A binder for this site has to cover a greasy patch without ignoring the charges around it. The target is RNA polymerase subunit sigma-24 from Shewanella, and the sequence used may be only one domain of it. Sigma factors guide RNA polymerase to promoters. The binder is a small helical protein.

Target sequence: MQQAQIELWVLETQAGSQQSFSALCHHFYPSAIGFAVKVAGDVNLAEDAVQEALLKLSRTIHKIQDPATINAWVFKLVRWQVLDLIKQQKHYQNIENIEVVAPISNDSDEVNANNSTDGFKALLAQIPLVEGQVLYLFYLQEFSITDIARILEVPIGTVKSRLFRARKMLKQQIEQEN

Starting binder sequence: SKMTLLEKSKKFVKEAKKKGLDEKEFKKKFKAFLKEVFKEEKREKGEEISEASLKAQNEKNEKLAKLFTYILFGEPVD

Computed backbone of the complex, before any changes:
């Protein structure tokens, strides 16, 4: 999908086009789900978070001054909604539930099976979610380091160190004999 | 029986290391490898390969090749 087309959809949505907003949502949904899973560790929560993020986008898209920022804006909203839902989920479990959290695991699931990155989601699942997030954003979604820092709300140096550690972990996994 | 794409890719990486491929050679040959895997999967299913599906697969393969090249040869980003 060309960036110019996405930016046009932003401008058309700001002018009231529901068709262009629907196109934006359709465009972002698969990549937003992939990211949300890397934030949440849970596909069902990720789907709920993305739906809420897109609803919030509809109410806030008029605030976007530069349509070129739409991609980072959406991913930042997605991250915020994931974190909000995680907070709600922990409230239901217990007021003080520090060490008795359900096992982190898994998995996985059926995210879009025809996605070219699907064959390597198992590889990314072998490293902590935080490092997987930066690889997802940097290599699969092609965000700049500056945009990643903005999406994740961390210093640029933290993004760089996470990419370095993620690479090291994955290199060990790819080169591991068995 | 049938190897996954990840398993085939790990095997390719091991052979590439034995041959001493540099970053440019690795990326080029790995993309060609991914294209052949796609063609082989289509042949095994008895499906034809359209120009549009090959173009879409090449775009996916570029992203995968960038990821593997970064993992094996990348320097810390500035």
């Amino acid at each position: 999908m060309q960036q110019a087309q996405i930016e046009l959809w932003v401008l058309e949505t700001q002018a009231g086009s529901q068709q262009s907003f629907s196109a934006l949502c359709h465009h972002f949904y698969p990549s937003a789900i992939g990211f949300a899973v890397k934030v949440a560790g849970d596909v069902n929560l990720a789907e709920d978070a993305v739906q809420e993020a897109l609803l919030k986008l509809s109410r806030t898209i008029h605030k976007i001054q530069d349509p070129a920022t739409i991609n980072a804006w959406v991913f930042k909203l997605v991250r915020w909604q994931v974190l909000d839902l995680i907070k709600q989920q922990k409230h239901y479990q217990n007021i003080e539930n520090i060490e008795v959290v359900a096992p982190i695991s898994n998995d996985s699931d059926e995210v879009n099976a025809n996605n070219s990155t699907d064959g390597f989601k198992a590889l990314l699942a072998q490293i902590p979610l935080v490092e997987g997030q930066v690889l997802y954003l940097f290599y699969l979604q092609e965000f700049s380091i500056t945009d990643i820092a903005r999406i994740l709300e961390v210093p640029i140096g933290t993004v760089k160190s996470r990419l370095f550690r993620a690479r090291k972990m994955l290199k060990q996994q790819i080169e591991q004999e068995n | 029986s049938k190897m996954t794409l990840l398993e085939k890719s790990k095997k390719f990486v091991k052979e590439a290391k034995k041959k001493g491929l540099d970053e440019k050679e690795f990326k080029k040959k790995f993309k060609a490898f991914l294209k052949e895997v796609f063609k082989e999967e289509k042949r095994e299913k008895g499906e034809e390969i359209s120009e549009a599906s090959l173009k879409a697969q090449n775009e996916k393969n570029e992203k995968l090749a960038k990821l593997f090249t970064y993992i094996l040869f990348g320097e810390p980003v500035d």

On the target, F120, L123, L170 and I174 offer nonpolar surface and Y139 adds an aromatic ring with a polar hydroxyl. Acidic E142, E175 and E177 and basic R167 and K171 lie among or near them. The starting binder answered with its first and third helices. Its L6, V13, L64, L67, F68 and I71 supplied nonpolar contacts, while K14, K17 and K66 paired with the target's acids. Every structure here is a computed model, and every effect on binding is a computed estimate, not a laboratory measurement.

Each design below is compared with the parent, the best design so far.

Design 1: K to S at position 60

The replacement was K to S at position 60, in the binder's third helix. The lysine only brushed the target's S116. If the binder was edited this way, it was predicted to bind just as strongly, and the parent was kept. S60 packed against S116 and hydrogen-bonded to it. One small polar contact probably made up for the little that the lysine had offered.

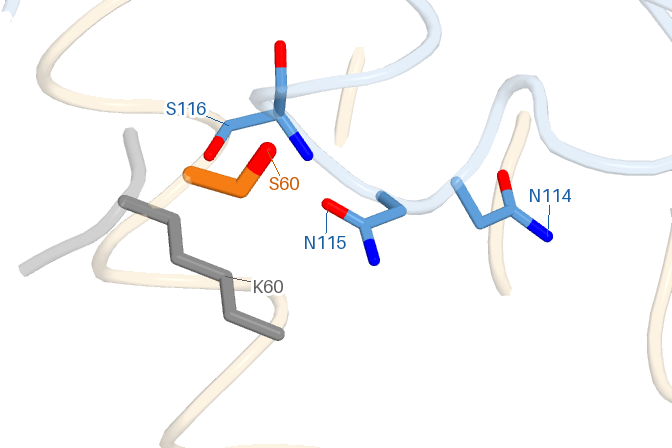
K to S at position 60 near the target's N114, N115 and S116, with the old side chain gray, the new one orange and the target's residues blue. These views use one predicted model apiece and draw its polar contacts as dashes; the discussion ignores those that don't recur across predictions.

Design 2: F to S at position 68

The replacement was F to S at position 68, in the third helix. The phenylalanine packed against the target's L123 and I174. The complex with S68 was likely much looser than with the parent, which was retained. The model did not settle on a reliable placement, so no new contacts can be read. Serine is probably too small and polar to replace an aromatic ring on this nonpolar surface.

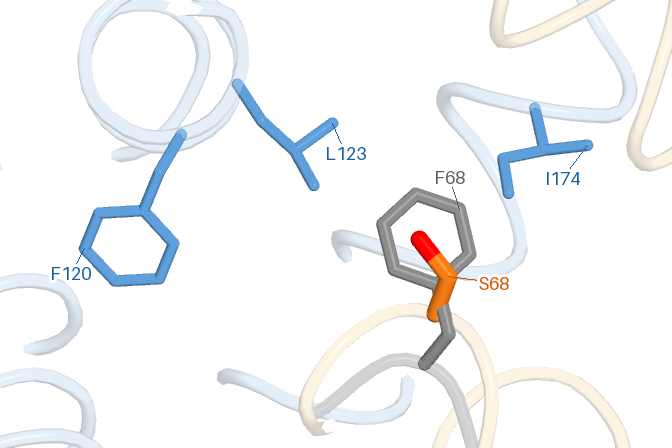
F to S at position 68, shown with the target's F120, L123 and I174.

Design 3: V to P at position 13

The replacement was V to P at position 13, within the first helix. The valine packed against the target's I174. Per the model, this replacement probably impaired recognition of the target severely, and the parent stayed. Again the binder had no dependable placement. Proline is nonpolar too, so the likelier cause is its well-known tendency to disrupt a helix.

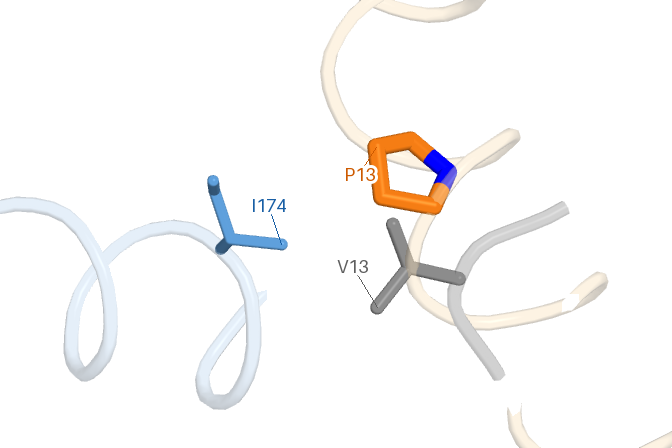
V to P at position 13, shown with the target's I174.

Design 4: K to T at position 60

The replacement was K to T at position 60, where the parent's lysine made only slight contact with the target's S116. With this change the binder was predicted to hold the target just as strongly, and the parent was unchanged. T60 lightly touched S116 and T117, while the backbone hydrogen bond from the binder's D78 to the target's K160 disappeared. A small polar residue was probably tolerated because so little rested on this position.

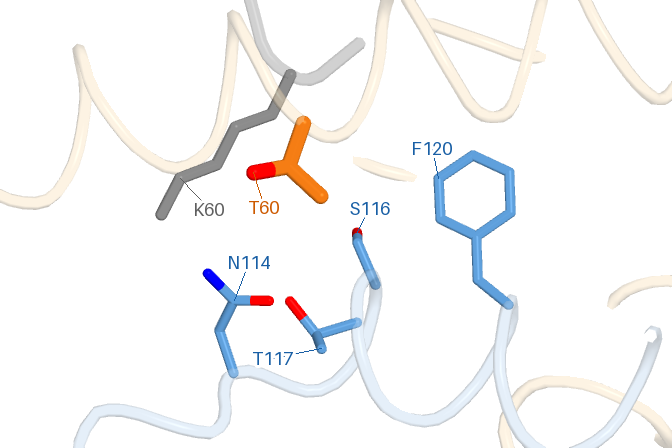
K to T at position 60, shown with the target's N114, S116, T117 and F120.

Design 5: F to Y at position 68

The replacement was F to Y at position 68, whose ring lay against the target's L123 and I174. The complex with Y68 was likely tighter than with the parent, so Y68 was carried forward. Tyrosine kept both contacts. Elsewhere, the binder's V77 no longer packed against K160, and D78 lost its backbone hydrogen bond to that residue. Keeping an aromatic ring fits the result, but the listed contacts do not explain the gain.

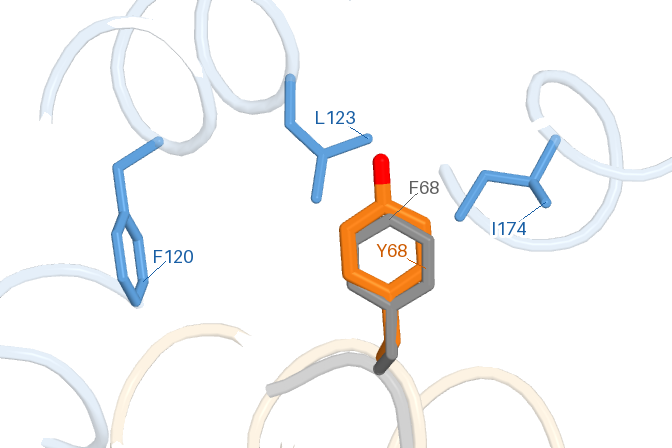
F to Y at position 68, shown with the target's F120, L123 and I174.

Design 6: L to D at position 67

The replacement was L to D at position 67, in the third helix. The leucine packed against the target's F120, L123 and Y139. Per the model, the replacement probably impaired recognition of the target, and the parent with Y68 was kept. D67 still met F120 and Y139, but not L123. Nearby, the binder's K63 exchanged its contacts with L140 for a hydrogen bond to the backbone of Y139 and a salt bridge with E142. L6 gained packing on L123, and L64 lost packing on G119. The short, charged aspartate probably gave up nonpolar contact without forming a polar bond of its own.

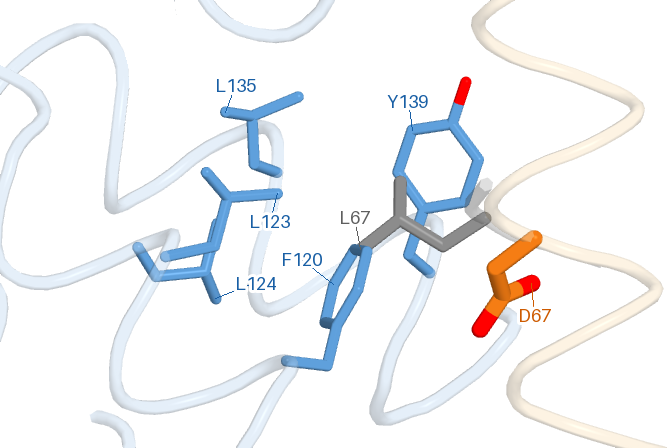
L to D at position 67, shown with the target's F120, L123, L124, L135 and Y139.

Design 7: K to Q at position 45

The replacement was K to Q at position 45, in the second helix, where the lysine had no lasting contact with the target. The edited binder was predicted to bind just as strongly, and the parent remained. Q45 made no lasting contact either. Losing a positive charge probably mattered little at a position so lightly involved.

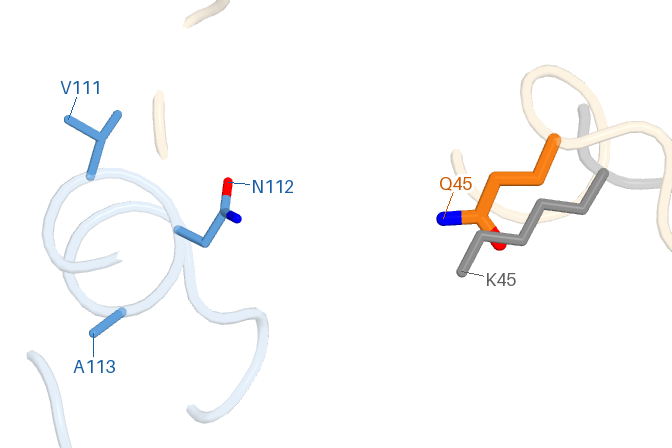
K to Q at position 45, shown with the target's V111, N112 and A113.

Design 8: K to R at position 17

The replacement was K to R at position 17, in the first helix. The lysine formed a salt bridge with the target's E175. The complex with R17 was likely no different in strength from the parent's, and the parent was kept. Arginine preserved the salt bridge and also packed against E175. The binder's D78 regained a backbone hydrogen bond to K160. The shared positive charge probably accounts for the similar result.

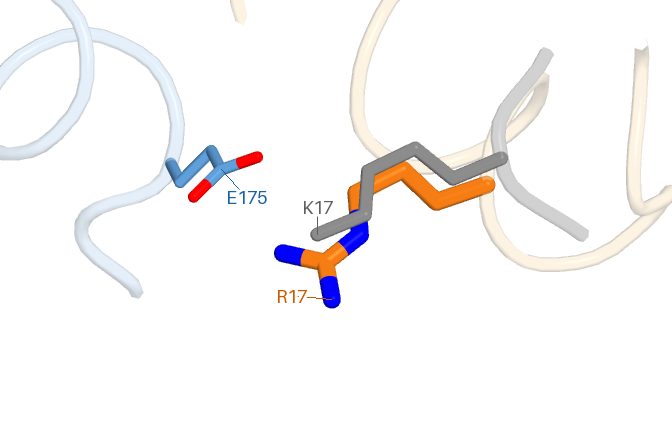
K to R at position 17, shown with the target's E175.

Design 9: K to I at position 39

The replacement was K to I at position 39, in the second helix, where the lysine had no stable partner on the target. Per the model, it probably left recognition of the target intact, and the parent stayed in place. I39 found no partner either, although the binder's P76 now packed against F164. A nonpolar side chain probably adds little where it has no surface to cover.

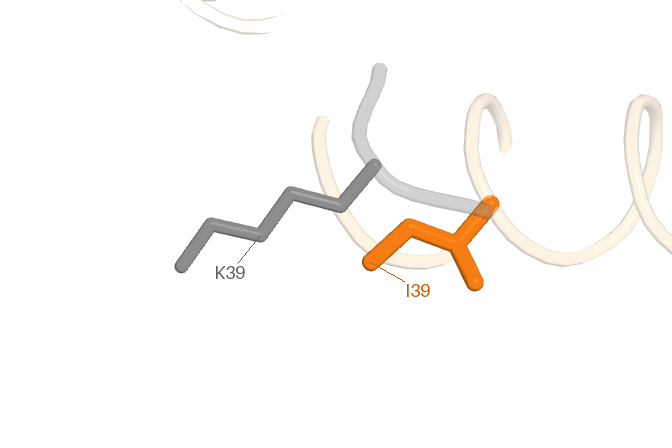
K to I at position 39, with no target residue close enough to be drawn.

Design 10: K to A at position 45

The replacement was K to A at position 45, where the lysine again had no lasting contact. The binder carrying it was predicted to bind the target just as strongly, and the parent was retained. A45 also stayed free of steady contact. Farther away, the binder's K63 lost packing on L140 and K66 lost its salt bridge with E142. The unchanged prediction suggests that neither loss weighed heavily.

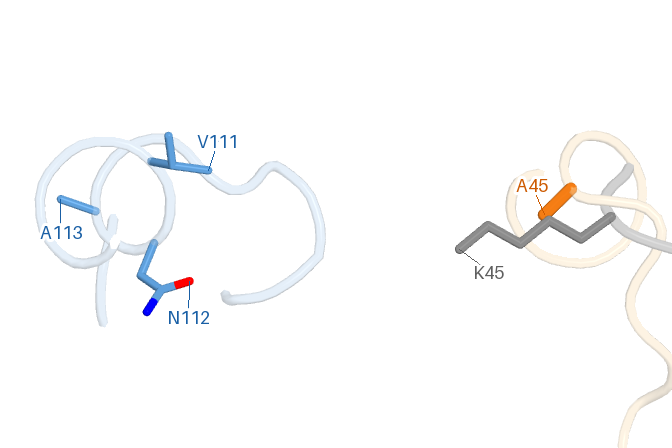
K to A at position 45, shown with the target's V111, N112 and A113.

Design 11: F to W at position 38

The replacement was F to W at position 38, in the second helix, where the phenylalanine made no steady contact with the target. The complex with W38 was likely as tight as the parent's, and no change was carried forward. The larger tryptophan packed against S116. That contact probably lay too far toward the edge to add much.

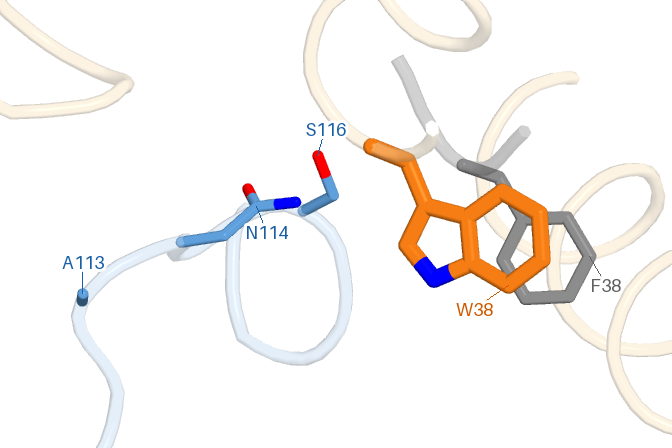
F to W at position 38, shown with the target's A113, N114 and S116.

Design 12: F to Y at position 38

The replacement was F to Y at position 38, again starting from a phenylalanine without a steady target contact. Per the model, it probably left recognition of the target intact, and the parent was kept. Y38 gained no steady contact, though the binder's P76 packed against F164. The added hydroxyl probably had nothing on the target to engage.

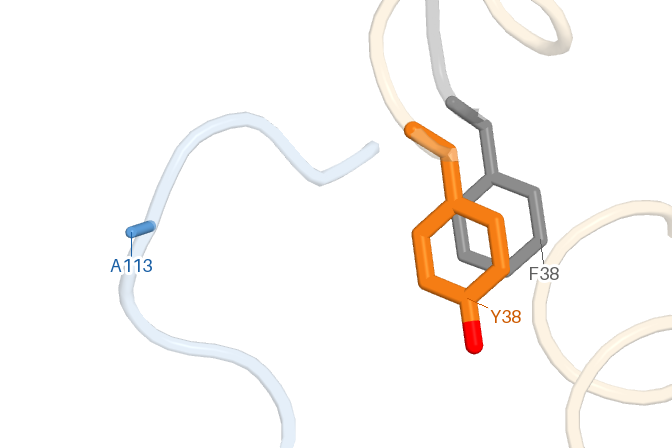
F to Y at position 38, shown with the target's A113.

Design 13: L to F at position 6

The replacement was L to F at position 6, in the first helix. The leucine lightly touched the target's A122, L123 and Q126. The edited binder was predicted to bind just as strongly, and the parent stood. F6 packed against L123, Q126, Q173 and I174, and the binder's K10 gained a hydrogen bond to the backbone of Q176. P76 also packed against F164, but K63 lost packing on L140 and K66 its salt bridge with E142. The broader aromatic contact may have been offset by those losses.

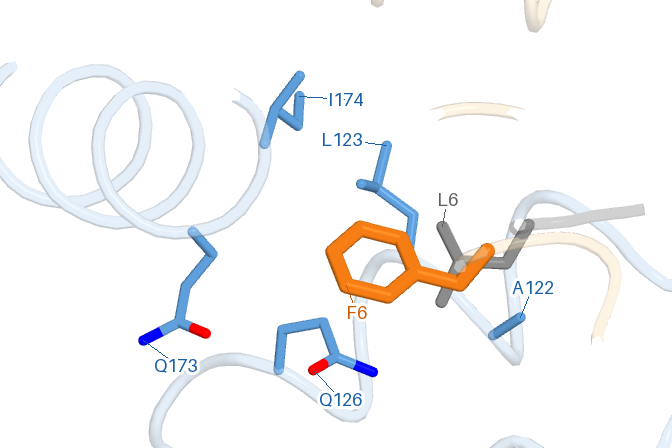
L to F at position 6, shown with the target's A122, L123, Q126, Q173 and I174.

Design 14: Y to D at position 70

The replacement was Y to D at position 70, in the third helix. The tyrosine packed against the target's Y139 and R167, and its backbone hydrogen-bonded to R167. The complex with D70 was likely tighter than with the parent, so D70 joined Y68 in the new parent. D70 packed against Y139 and hydrogen-bonded to it, but lost the contacts with R167. The binder's L67 gained packing on L170, I71 on R167 and K63 on E142. Meanwhile K66 lost its salt bridge with E142, and I71 its backbone hydrogen bond to R167. The polar bond to Y139 may have helped.

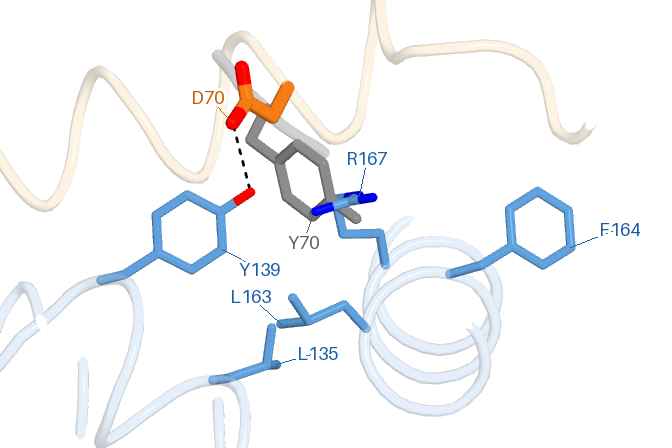
Y to D at position 70, shown with the target's L135, Y139, L163, F164 and R167.

Design 15: K to Q at position 66

The replacement was K to Q at position 66, in the third helix, where the lysine packed against the target's Y139. Per the model, it probably left recognition of the target intact, and the parent was kept. Q66 maintained that packing, and the binder's L5 gained a contact with T117. The retained contact probably mattered more than the lost charge.

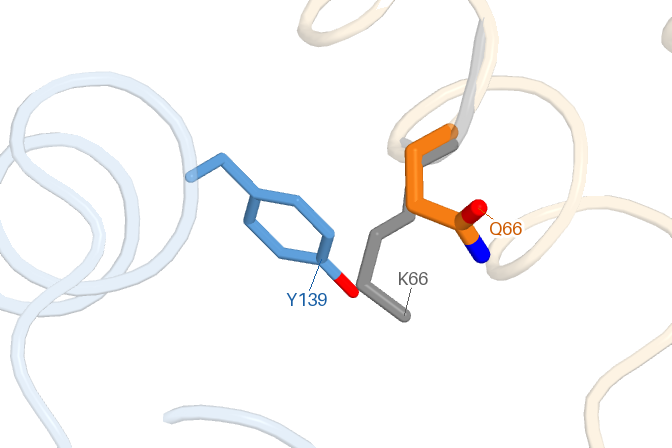
K to Q at position 66, shown with the target's Y139.

Design 16: K to N at position 17

The replacement was K to N at position 17, where the lysine held a salt bridge with the target's E175. The altered binder was predicted to bind just as strongly, and the parent remained. N17 made no steady contact. The binder's L6 gained packing on L123, but K10 lost its hydrogen bond to the backbone of Q173, L67 its packing on L170 and I71 its packing on I174. The salt bridge probably contributed little to the predicted strength.

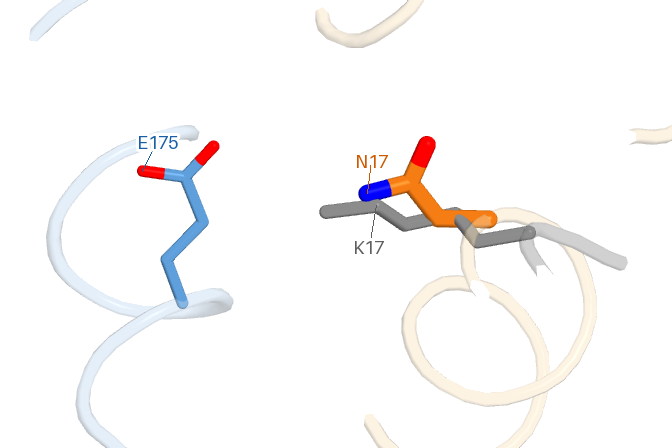
K to N at position 17, shown with the target's E175.

Design 17: L to R at position 67

The replacement was L to R at position 67, where the leucine packed against the target's F120, L123, Y139 and L170. The complex with R67 was likely no tighter or looser than the parent's, and the parent was kept. R67 packed against F120 and Y139 and hydrogen-bonded to the backbone of Y139. The binder's D70 gained a salt bridge and a backbone hydrogen bond to R167, and L6 packed on L123, while K63 lost its contacts with F120 and L140. Arginine's length and new polar bond probably offset the lost nonpolar contact.

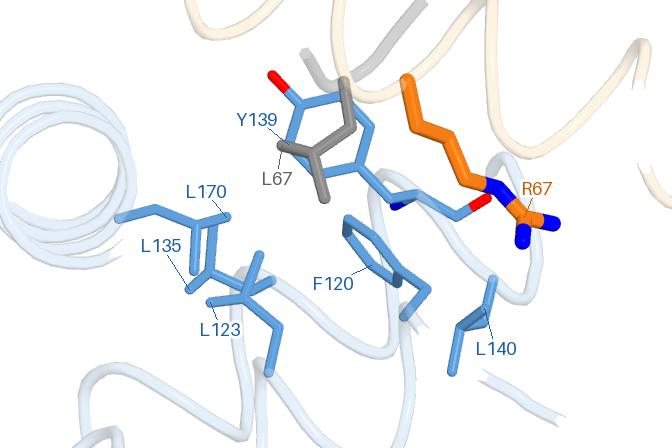
L to R at position 67, shown with the target's F120, L123, L135, Y139, L140 and L170.

Design 18: V to P at position 13

The replacement was V to P at position 13, now in the parent carrying Y68 and D70. The valine packed against the target's I174. Per the model, this probably impaired recognition of the target severely, and the parent was retained. P13 still packed against I174, but the binder's K10 lost both its packing there and its hydrogen bond to the backbone of Q173, and K63 lost packing on F120. Since P13 kept its own contact, helix disruption remains the likelier explanation.

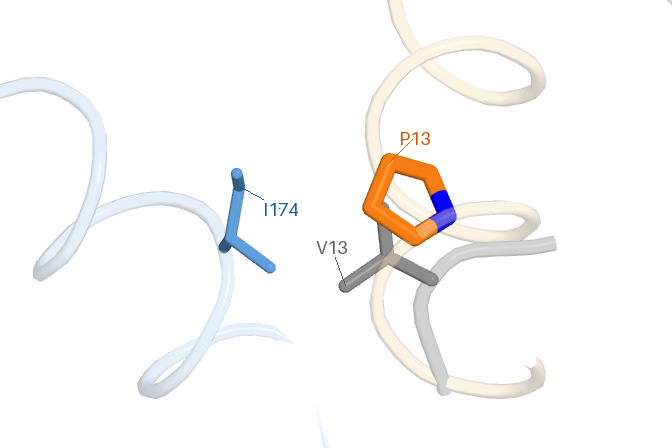
V to P at position 13, shown with the target's I174.

The best design

The best design was the parent with Y at position 68 and D at position 70. It was predicted to bind far more strongly than the starting binder, and its modelled interface was confident.

Final binder sequence: SKMTLLEKSKKFVKEAKKKGLDEKEFKKKFKAFLKEVFKEEKREKGEEISEASLKAQNEKNEKLAKLYTDILFGEPVD

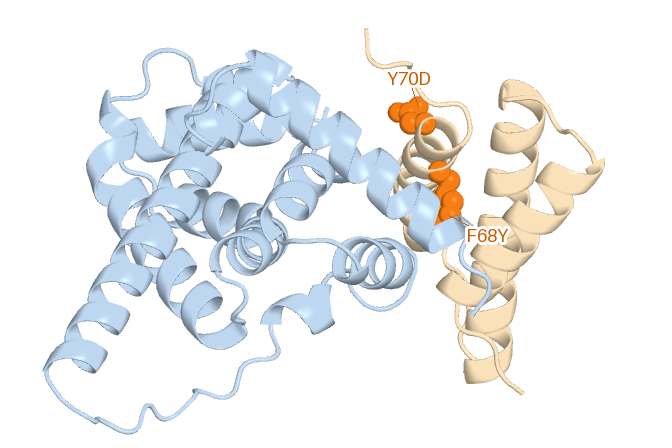
The whole final complex, with the target pale blue, the binder pale orange and the side chains that differ from the start as orange spheres.

What this target wants from a binder

The predictions favor a nonpolar core built from the binder's first and third helices. Position 68 called for an aromatic ring against L123 and I174: tyrosine was favored over phenylalanine, for reasons the contacts leave open, and serine was strongly disfavored. Position 67 suited leucine, facing F120, L123, Y139 and L170. Arginine was tolerated there, but aspartate was not favored, though it was tried before D70 was present. Position 70 favored aspartate over tyrosine, possibly through its hydrogen bond to Y139.

Position 13 favored valine against I174, and proline was best avoided in that helix. Position 6 accepted leucine or phenylalanine. L64 and I71 also supplied nonpolar contacts in the final model, but no replacement tested them.

The charged rim seemed more forgiving. K17 paired with E175, yet asparagine was predicted to serve as well as lysine or arginine. Glutamine was tolerated at position 66. K14 paired with E177 and K10 reached the backbone of Q173, but neither was varied. Positions 38, 39, 45 and 60 were insensitive to the replacements tried, so the predictions favor spending design effort on the nonpolar core first.